Fitting a nanobody to a phage tail protein

The site on this phage tail protein from Candidatus Chloroploca posed a problem of mixed chemistry. Its strands carried nonpolar side chains alongside arginines, while its loops brought together charged, aliphatic and aromatic groups and a glycine. A partner for such a surface must bury nonpolar atoms while compensating any polar groups that it takes out of water.

Target sequence: MAYRKLPNPFANVRYLVEVDGVPRGVFGSCSGLEVEHRHVEFYFGPDAIDLFDVYSPNHEERVILAEGIALDDMLPEWEHANAEGHVERHDGSIVAIDEFGRPCARWRFHGAWPEHLESGGAVGDRRRRIESVELICDDIRMN

Starting nanobody sequence: DVQLVESGGGLVQPGGSLRLSCAASESIKNVPAMAWYRQGPGEQRELVAVILLEVYSNYADSVKGRFTISRDNAKNMVYLLMSNLRPEDTAVYYCNRRDEGPWGQGTQVTVSS

The predicted pose of the binder on its target:
Amino acid sequence: MAYRKLPNPFANVRYLVEVDGVPRGVFGSCSGLEVEHRHVEFYFGPDAIDLFDVYSPNHEERVILAEGIALDDMLPEWEHANAEGHVERHDGSIVAIDEFGRPCARWRFHGAWPEHLESGGAVGDRRRRIESVELICDDIRMN
Amino acid sequence: DVQLVESGGGLVQPGGSLRLSCAASESIKNVPAMAWYRQGPGEQRELVAVILLEVYSNYADSVKGRFTISRDNAKNMVYLLMSNLRPEDTAVYYCNRRDEGPWGQGTQVTVSS
Repeated sequence: MAYRKLPNPFANVRYLVEVDGVPRGVFGSCSGLEVEHRHVEFYFGPDAIDLFDVYSPNHEERVILAEGIALDDMLPEWEHANAEGHVERHDGSIVAIDEFGRPCARWRFHGAWPEHLESGGAVGDRRRRIESVELICDDIRMN
Repeated sequence: DVQLVESGGGLVQPGGSLRLSCAASESIKNVPAMAWYRQGPGEQRELVAVILLEVYSNYADSVKGRFTISRDNAKNMVYLLMSNLRPEDTAVYYCNRRDEGPWGQGTQVTVSS
């Protein structure tokens, strides 16, 4: 099967983040989900050695979600608790939804915690802008 | 499972306005996308508007600037505000979850020419 490069120029795609089965935020960009694609891209020479270290000692996968709106207080409260040393790991999913509302890709993540969250200004009464959130996951896979 | 009932259609003059309503029989707060579709005489059903949760919406080019989709998750309602109506907007309008069936009976909108 031939690999393909998939640049991420989907300006109209939105990323729905669910934690423990509940939608928590919608984001305009998401990076770090192309792990399988990077793996395929580096395995294409006749003598190629996979230079991506499959023995990474961290086993951490990073996802950066940006240009978002929080749907409730969970994401900010989760990051705040983690920053105070009360680490809670959660499972969830990221769903790419096109401009016509169709789910076009889904990733499941496990053992996630928010290493960084940058808040933005308020959007309406109860919604908050999230400039970015960086999730560290034990595992994230395309479904 | 979830039943969706459309209402608010009627006969209206060109340039007029209507507000369509869609009542859901169960909570829609965790349903990512809700949409309005329409089917004109002798035409296939087409997507008119979609709303992702209560945050992002998009529209068919033919209705941009004239139609507004909204949803009230607390009331389990989806709305379509139609303004500056034209004869080509005449159709049966349907509300649905994105790519979900079955379809309801819809609500007829007729714009007299």

All structures and changes in binding described here were computed, and none was measured. Residues are numbered sequentially along each chain, not by an antibody convention. Each variant was made from the running best and compared with it, beginning with the starting nanobody, which could not be placed on the target with confidence.

1. The first mutation was R to N at position 98, in the binder's CDR3, where the arginine had no assignable contacts. It was expected to reduce affinity and was dropped. Exchanging the long cation for a short amide left the binding mode uncertain, so no contact explained the result.

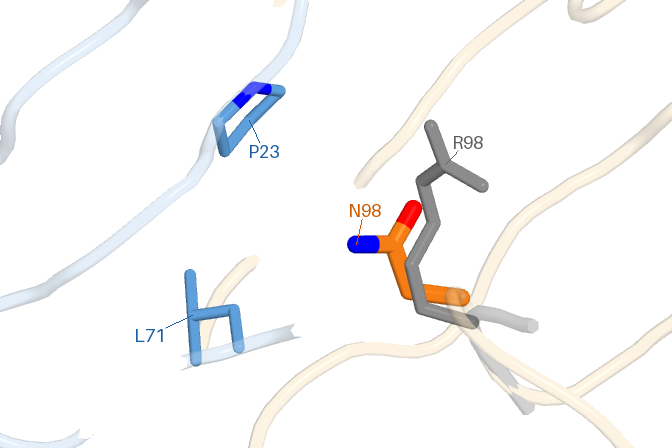
R to N at position 98 near target P23 and L71, with the old binder laid onto the new pose, the old side chain gray, the new one orange and target residues blue. Here and below, any dashes link polar atoms that lie close in one sampled model; some don't hold up in repeat predictions, and the text doesn't count them.

2. This variant combined N to Y at position 30 in CDR1 with L to F at position 52 in CDR2, neither of which had known partners. Predicted affinity fell, and the starting sequence was retained. The added rings brought no dependable pose, and their effects could not be separated.

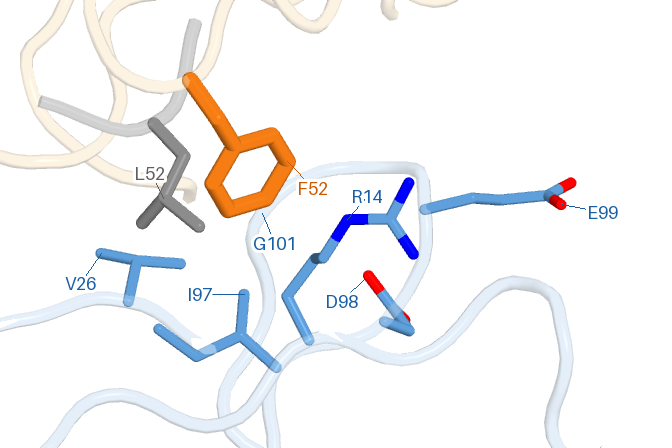
L to F at position 52, with target R14, V26, I97 and E99.

3. V to I at position 50 and Y to F at position 56, both in CDR2, accompanied D to S at position 99 in CDR3. What the original residues touched was unknown. The set was expected to reduce affinity and was discarded, its placement too doubtful to suggest a cause.

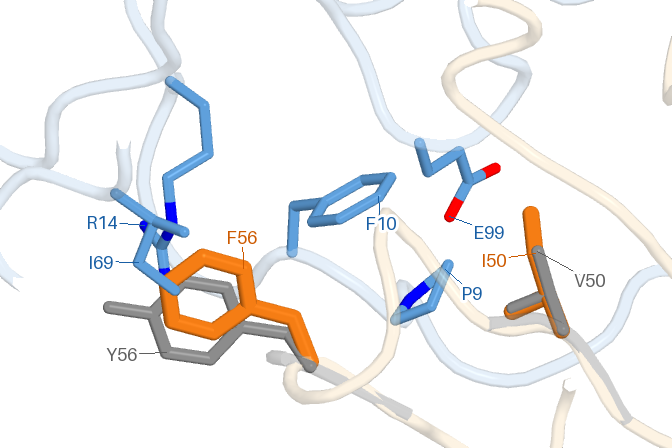
Y to F at position 56 and V to I at position 50 near target F10, R14, I69 and E99, with the old binder laid onto the new pose.

4. V to L at position 55 lengthened a CDR2 side chain whose surroundings were undetermined. Lower affinity was predicted, so valine stayed. One extra carbon was not enough to define how the nanobody sat.

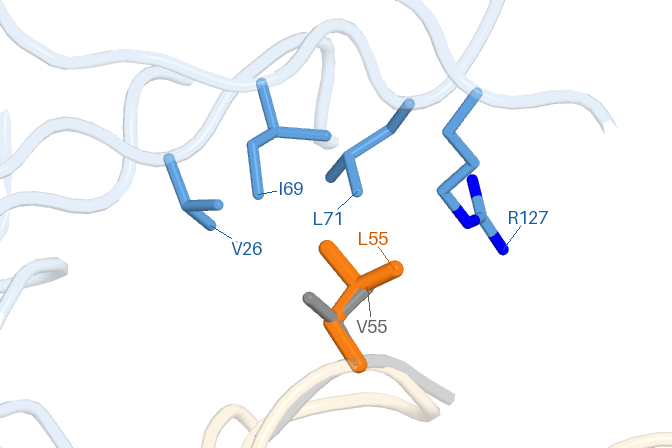
V to L at position 55, with target V26, I69, L71 and R127.

5. L to R at position 53 in CDR2 was paired with D to H at position 99, again without established contacts for the old residues. The pair was expected to reduce affinity and was not kept. This more positive binder also lacked a credible orientation, leaving the reason open.

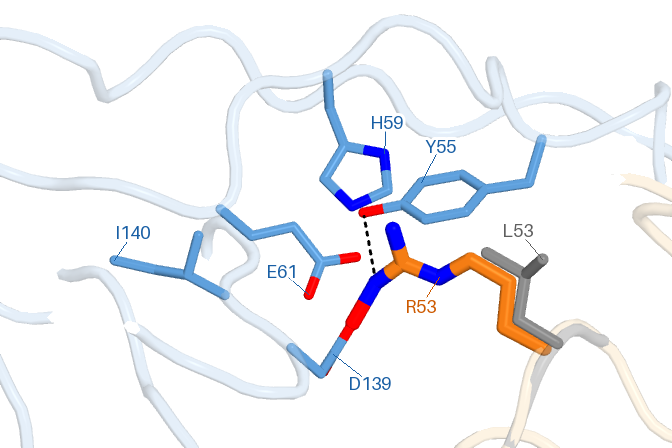
L to R at position 53 near target Y55, H59, E61 and D139, with the old binder laid onto the new pose.

6. Three residues with unresolved contacts changed together: L to R at position 52, L to F at position 53 and R to K at position 98. The calculation pointed to reduced affinity, and the running best stood. With the complex still ill defined, no single mutation could be blamed.

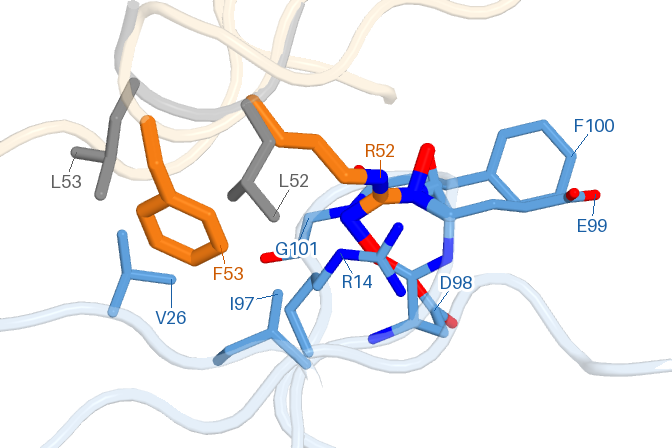
L to F at position 53 and L to R at position 52 near target R14, V26, E99 and F100, with the old binder laid onto the new pose.

7. K to R at position 29 preserved the charge of a CDR1 residue that had no identified partner. A loss of affinity was expected, and the variant was set aside. No reliable structure emerged to account for it.

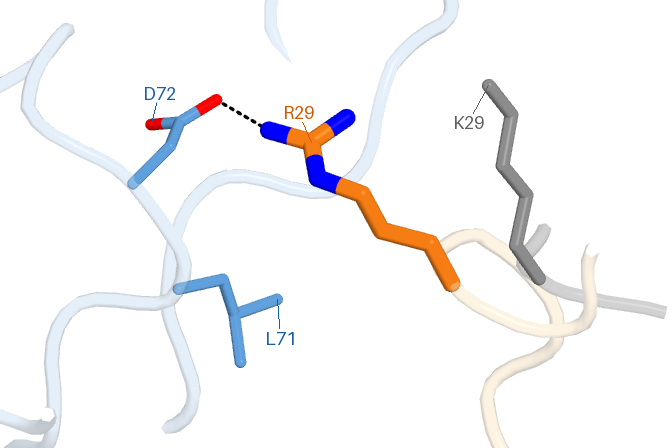
K to R at position 29, with target L71 and D72.

8. K to R at position 29, V to L at position 55 and R to N at position 98 were then combined in the starting nanobody, whose contacts remained unknown. Together they were expected to enhance affinity, and the variant became the running best. A defined pose appeared. Binder R29 hydrogen-bonded to the backbone of target D125 and R126, and through its own backbone to R127, although its charge lay close to those of both arginines. Binder L55 rested on target V123, while binder N98 lay against target G101 and hydrogen-bonded to the backbone of F100 and G101. Since each mutation alone had lowered predicted affinity, they probably cooperated to hold an arrangement that none could sustain separately.

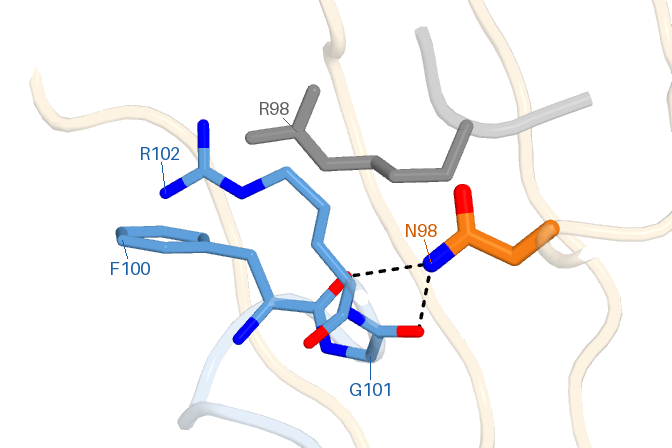
R to N at position 98, with target F100, G101 and R102.

9. A to S at position 33 in CDR1 came with L to F at position 55. The alanine had made no persistent contact, and the leucine had touched target V123. Predicted affinity rose, and both mutations were carried forward. Binder S33 only grazed target F100 and G101, whereas F55 spread across target P9, F10, V123, G124 and R127, its backbone hydrogen-bonding to N8. Binder L53 traded target I69 for F10, and binder E54 and Y56 lost their packing against target D125 and R14, respectively. The broad ring plausibly buried more surface, but its contribution was not isolated from that of the serine.

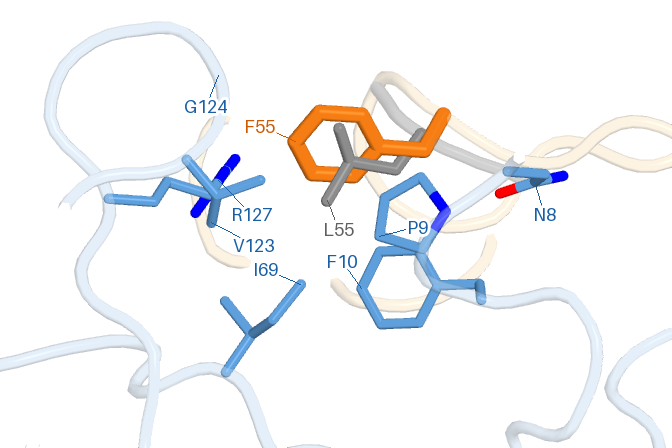
L to F at position 55, with target N8, P9, F10, V123 and R127.

10. L to F at position 53 replaced a leucine that lay against target F10, L71 and R127. The mutation was expected to enhance affinity and entered the running best. The pose shifted, seating F53 on target L16, P23 and L71. Binder N30 reached target P23, binder L52 met target R14, and binder S33 gained a hydrogen bond to the backbone of target G101, while binder R29 lost its hydrogen bonds to target D125, R126 and R127. The ring's fit to the nonpolar patch apparently outweighed that loss. The same mutation had been part of variant 6, so its benefit probably depended on the surrounding sequence.

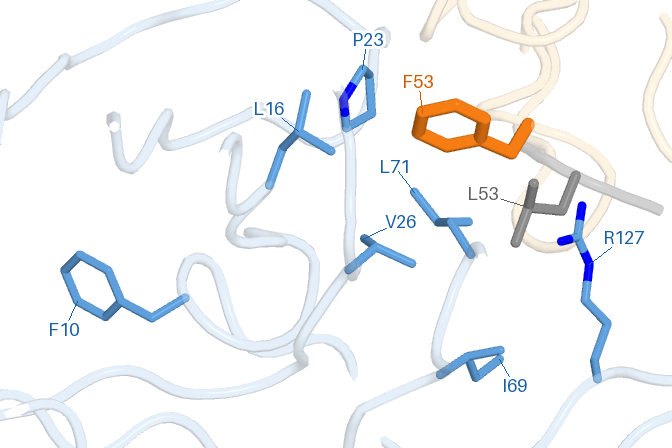
L to F at position 53, with target F10, L16, P23, L71 and R127.

11. F to M at position 55 put a flexible thioether in place of a ring that now touched target I69 and R127. Affinity was expected to decline, and phenylalanine was retained. M55 kept the contact with I69 but not R127, although binder F53 gained target V26. A flat, rigid ring may have suited this spot because it can lie against both aliphatic and arginine side chains with little loss of freedom.

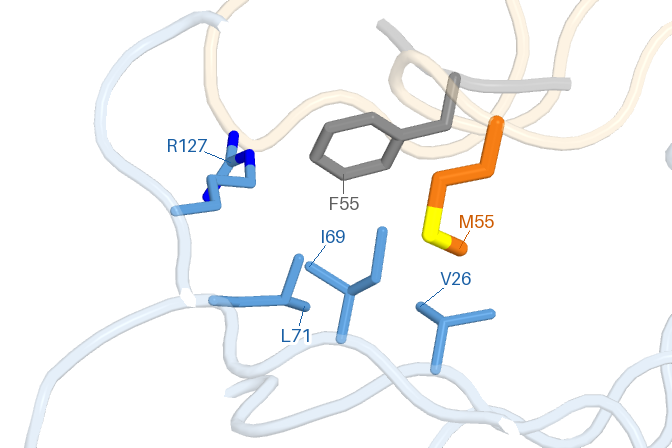
F to M at position 55, with target V26, I69, L71 and R127.

12. This variant carried S to N at position 33, Y to V at position 56 and N to R at position 58. Binder S33 and N58 had hydrogen-bonded to the target backbone at G101 and E99, respectively, and Y56 had covered target R14 and V26. The combination was expected to reduce affinity greatly and was rejected. The nanobody could no longer be placed reliably. Larger side chains may have disrupted the backbone bonds while valine removed aromatic packing, but the responsibility could not be apportioned.

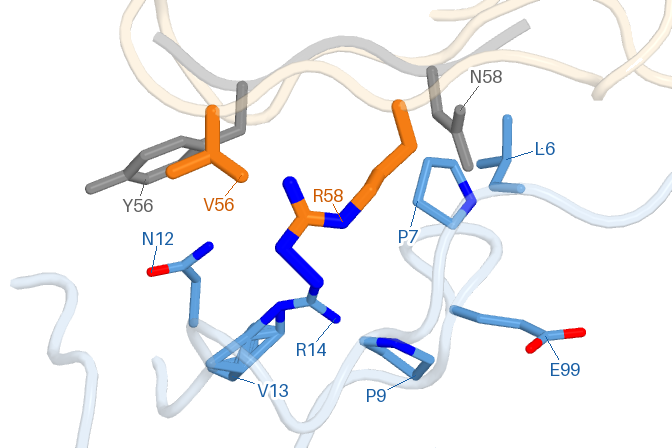
N to R at position 58 and Y to V at position 56, with target P9, N12, R14 and E99.

13. E to D at position 54 shortened the CDR2 side chain that formed a salt bridge with target R127. Enhanced affinity was predicted, making this the running best. The bridge survived. Binder F53 gained target V26, binder F55 exchanged target R127 for L71, and binder R29 no longer lay near the like charge of R127. The shorter tether probably allowed better nonpolar packing with less repulsion. The result also suggested that F55 did not need its arginine contact.

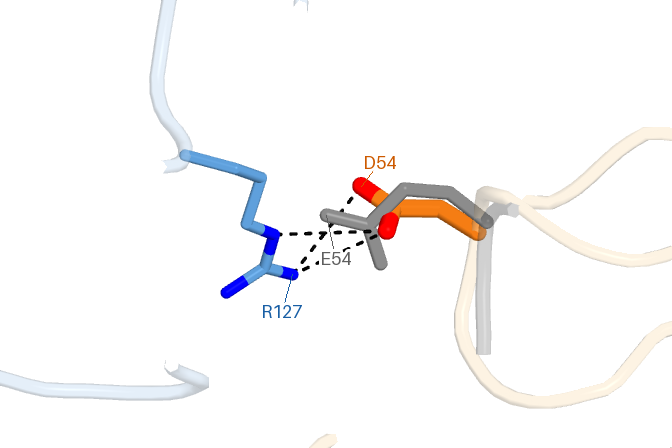
E to D at position 54, with target R127.

14. V to T at position 50 introduced a hydroxyl into a side chain resting on target F100. This was expected to reduce affinity, so valine remained. Threonine touched the same ring, and the contacts alone did not explain the difference. Because the two residues are similar in shape, the likely cost was partial burial of a polar group.

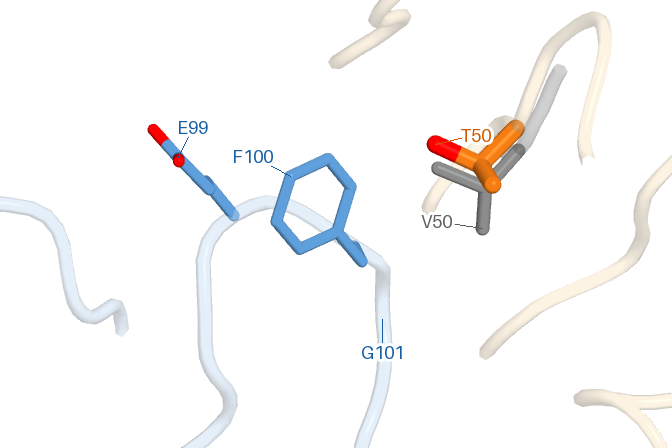
V to T at position 50, with target E99, F100 and G101.

15. Y to F at position 59 removed the hydroxyl from a CDR2 residue that had no lasting contact with the target. Predicted affinity was essentially unchanged, and the running best kept its tyrosine. Phenylalanine was equally disengaged, as might be expected outside the interface.

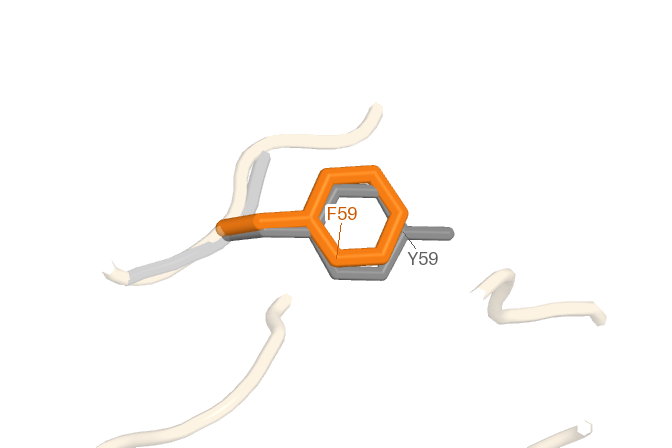
Y to F at position 59, with no target residue near enough to be drawn.

The best design overall was variant 13. It carried K to R at position 29, A to S at position 33, L to F at position 53, E to D at position 54, V to F at position 55 and R to N at position 98. Together these were expected to enhance affinity greatly over the start, with moderate confidence in the modelled interface.

Final nanobody sequence: DVQLVESGGGLVQPGGSLRLSCAASESIRNVPSMAWYRQGPGEQRELVAVILFDFYSNYADSVKGRFTISRDNAKNMVYLLMSNLRPEDTAVYYCNRNDEGPWGQGTQVTVSS

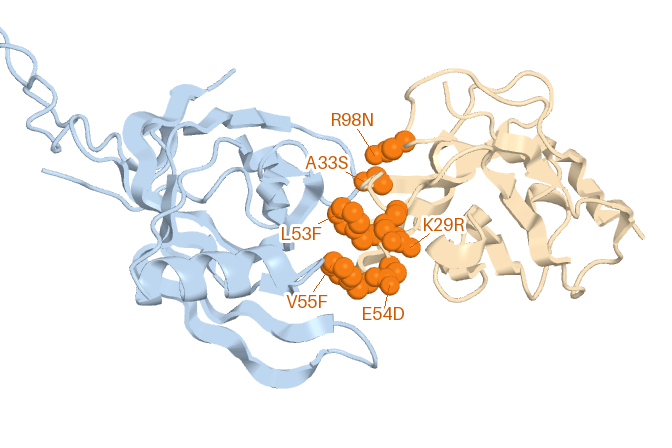
The whole final complex, with the target pale blue, the binder pale orange and the side chains that differ from the start as orange spheres.

The predictions favored an aromatic CDR2 laid across the target's nonpolar patch. Binder F53 covered target L16, P23, V26 and L71, binder F55 met V26, I69 and L71, and binder Y56 lay on R14, V26 and I69. Around them, binder N30, P32 and L52 touched target P23, L16 and R14, respectively. A short acid at binder position 54 was the preferred partner for target R127.

At the target loop from E99 to G101, the predictions favored compact polar side chains that could bond to backbone: binder S33 to G101, N58 to E99, and N98 to F100 and G101. The ring of target F100 took aliphatic partners, binder V50 and the framework residue L47. The models argued against a hydroxyl at position 50, methionine in place of the ring at 55 and, most strongly, enlarging residues 33 and 58 while removing the ring at 56. Several favored residues helped only in combination, so these preferences are best applied as a set.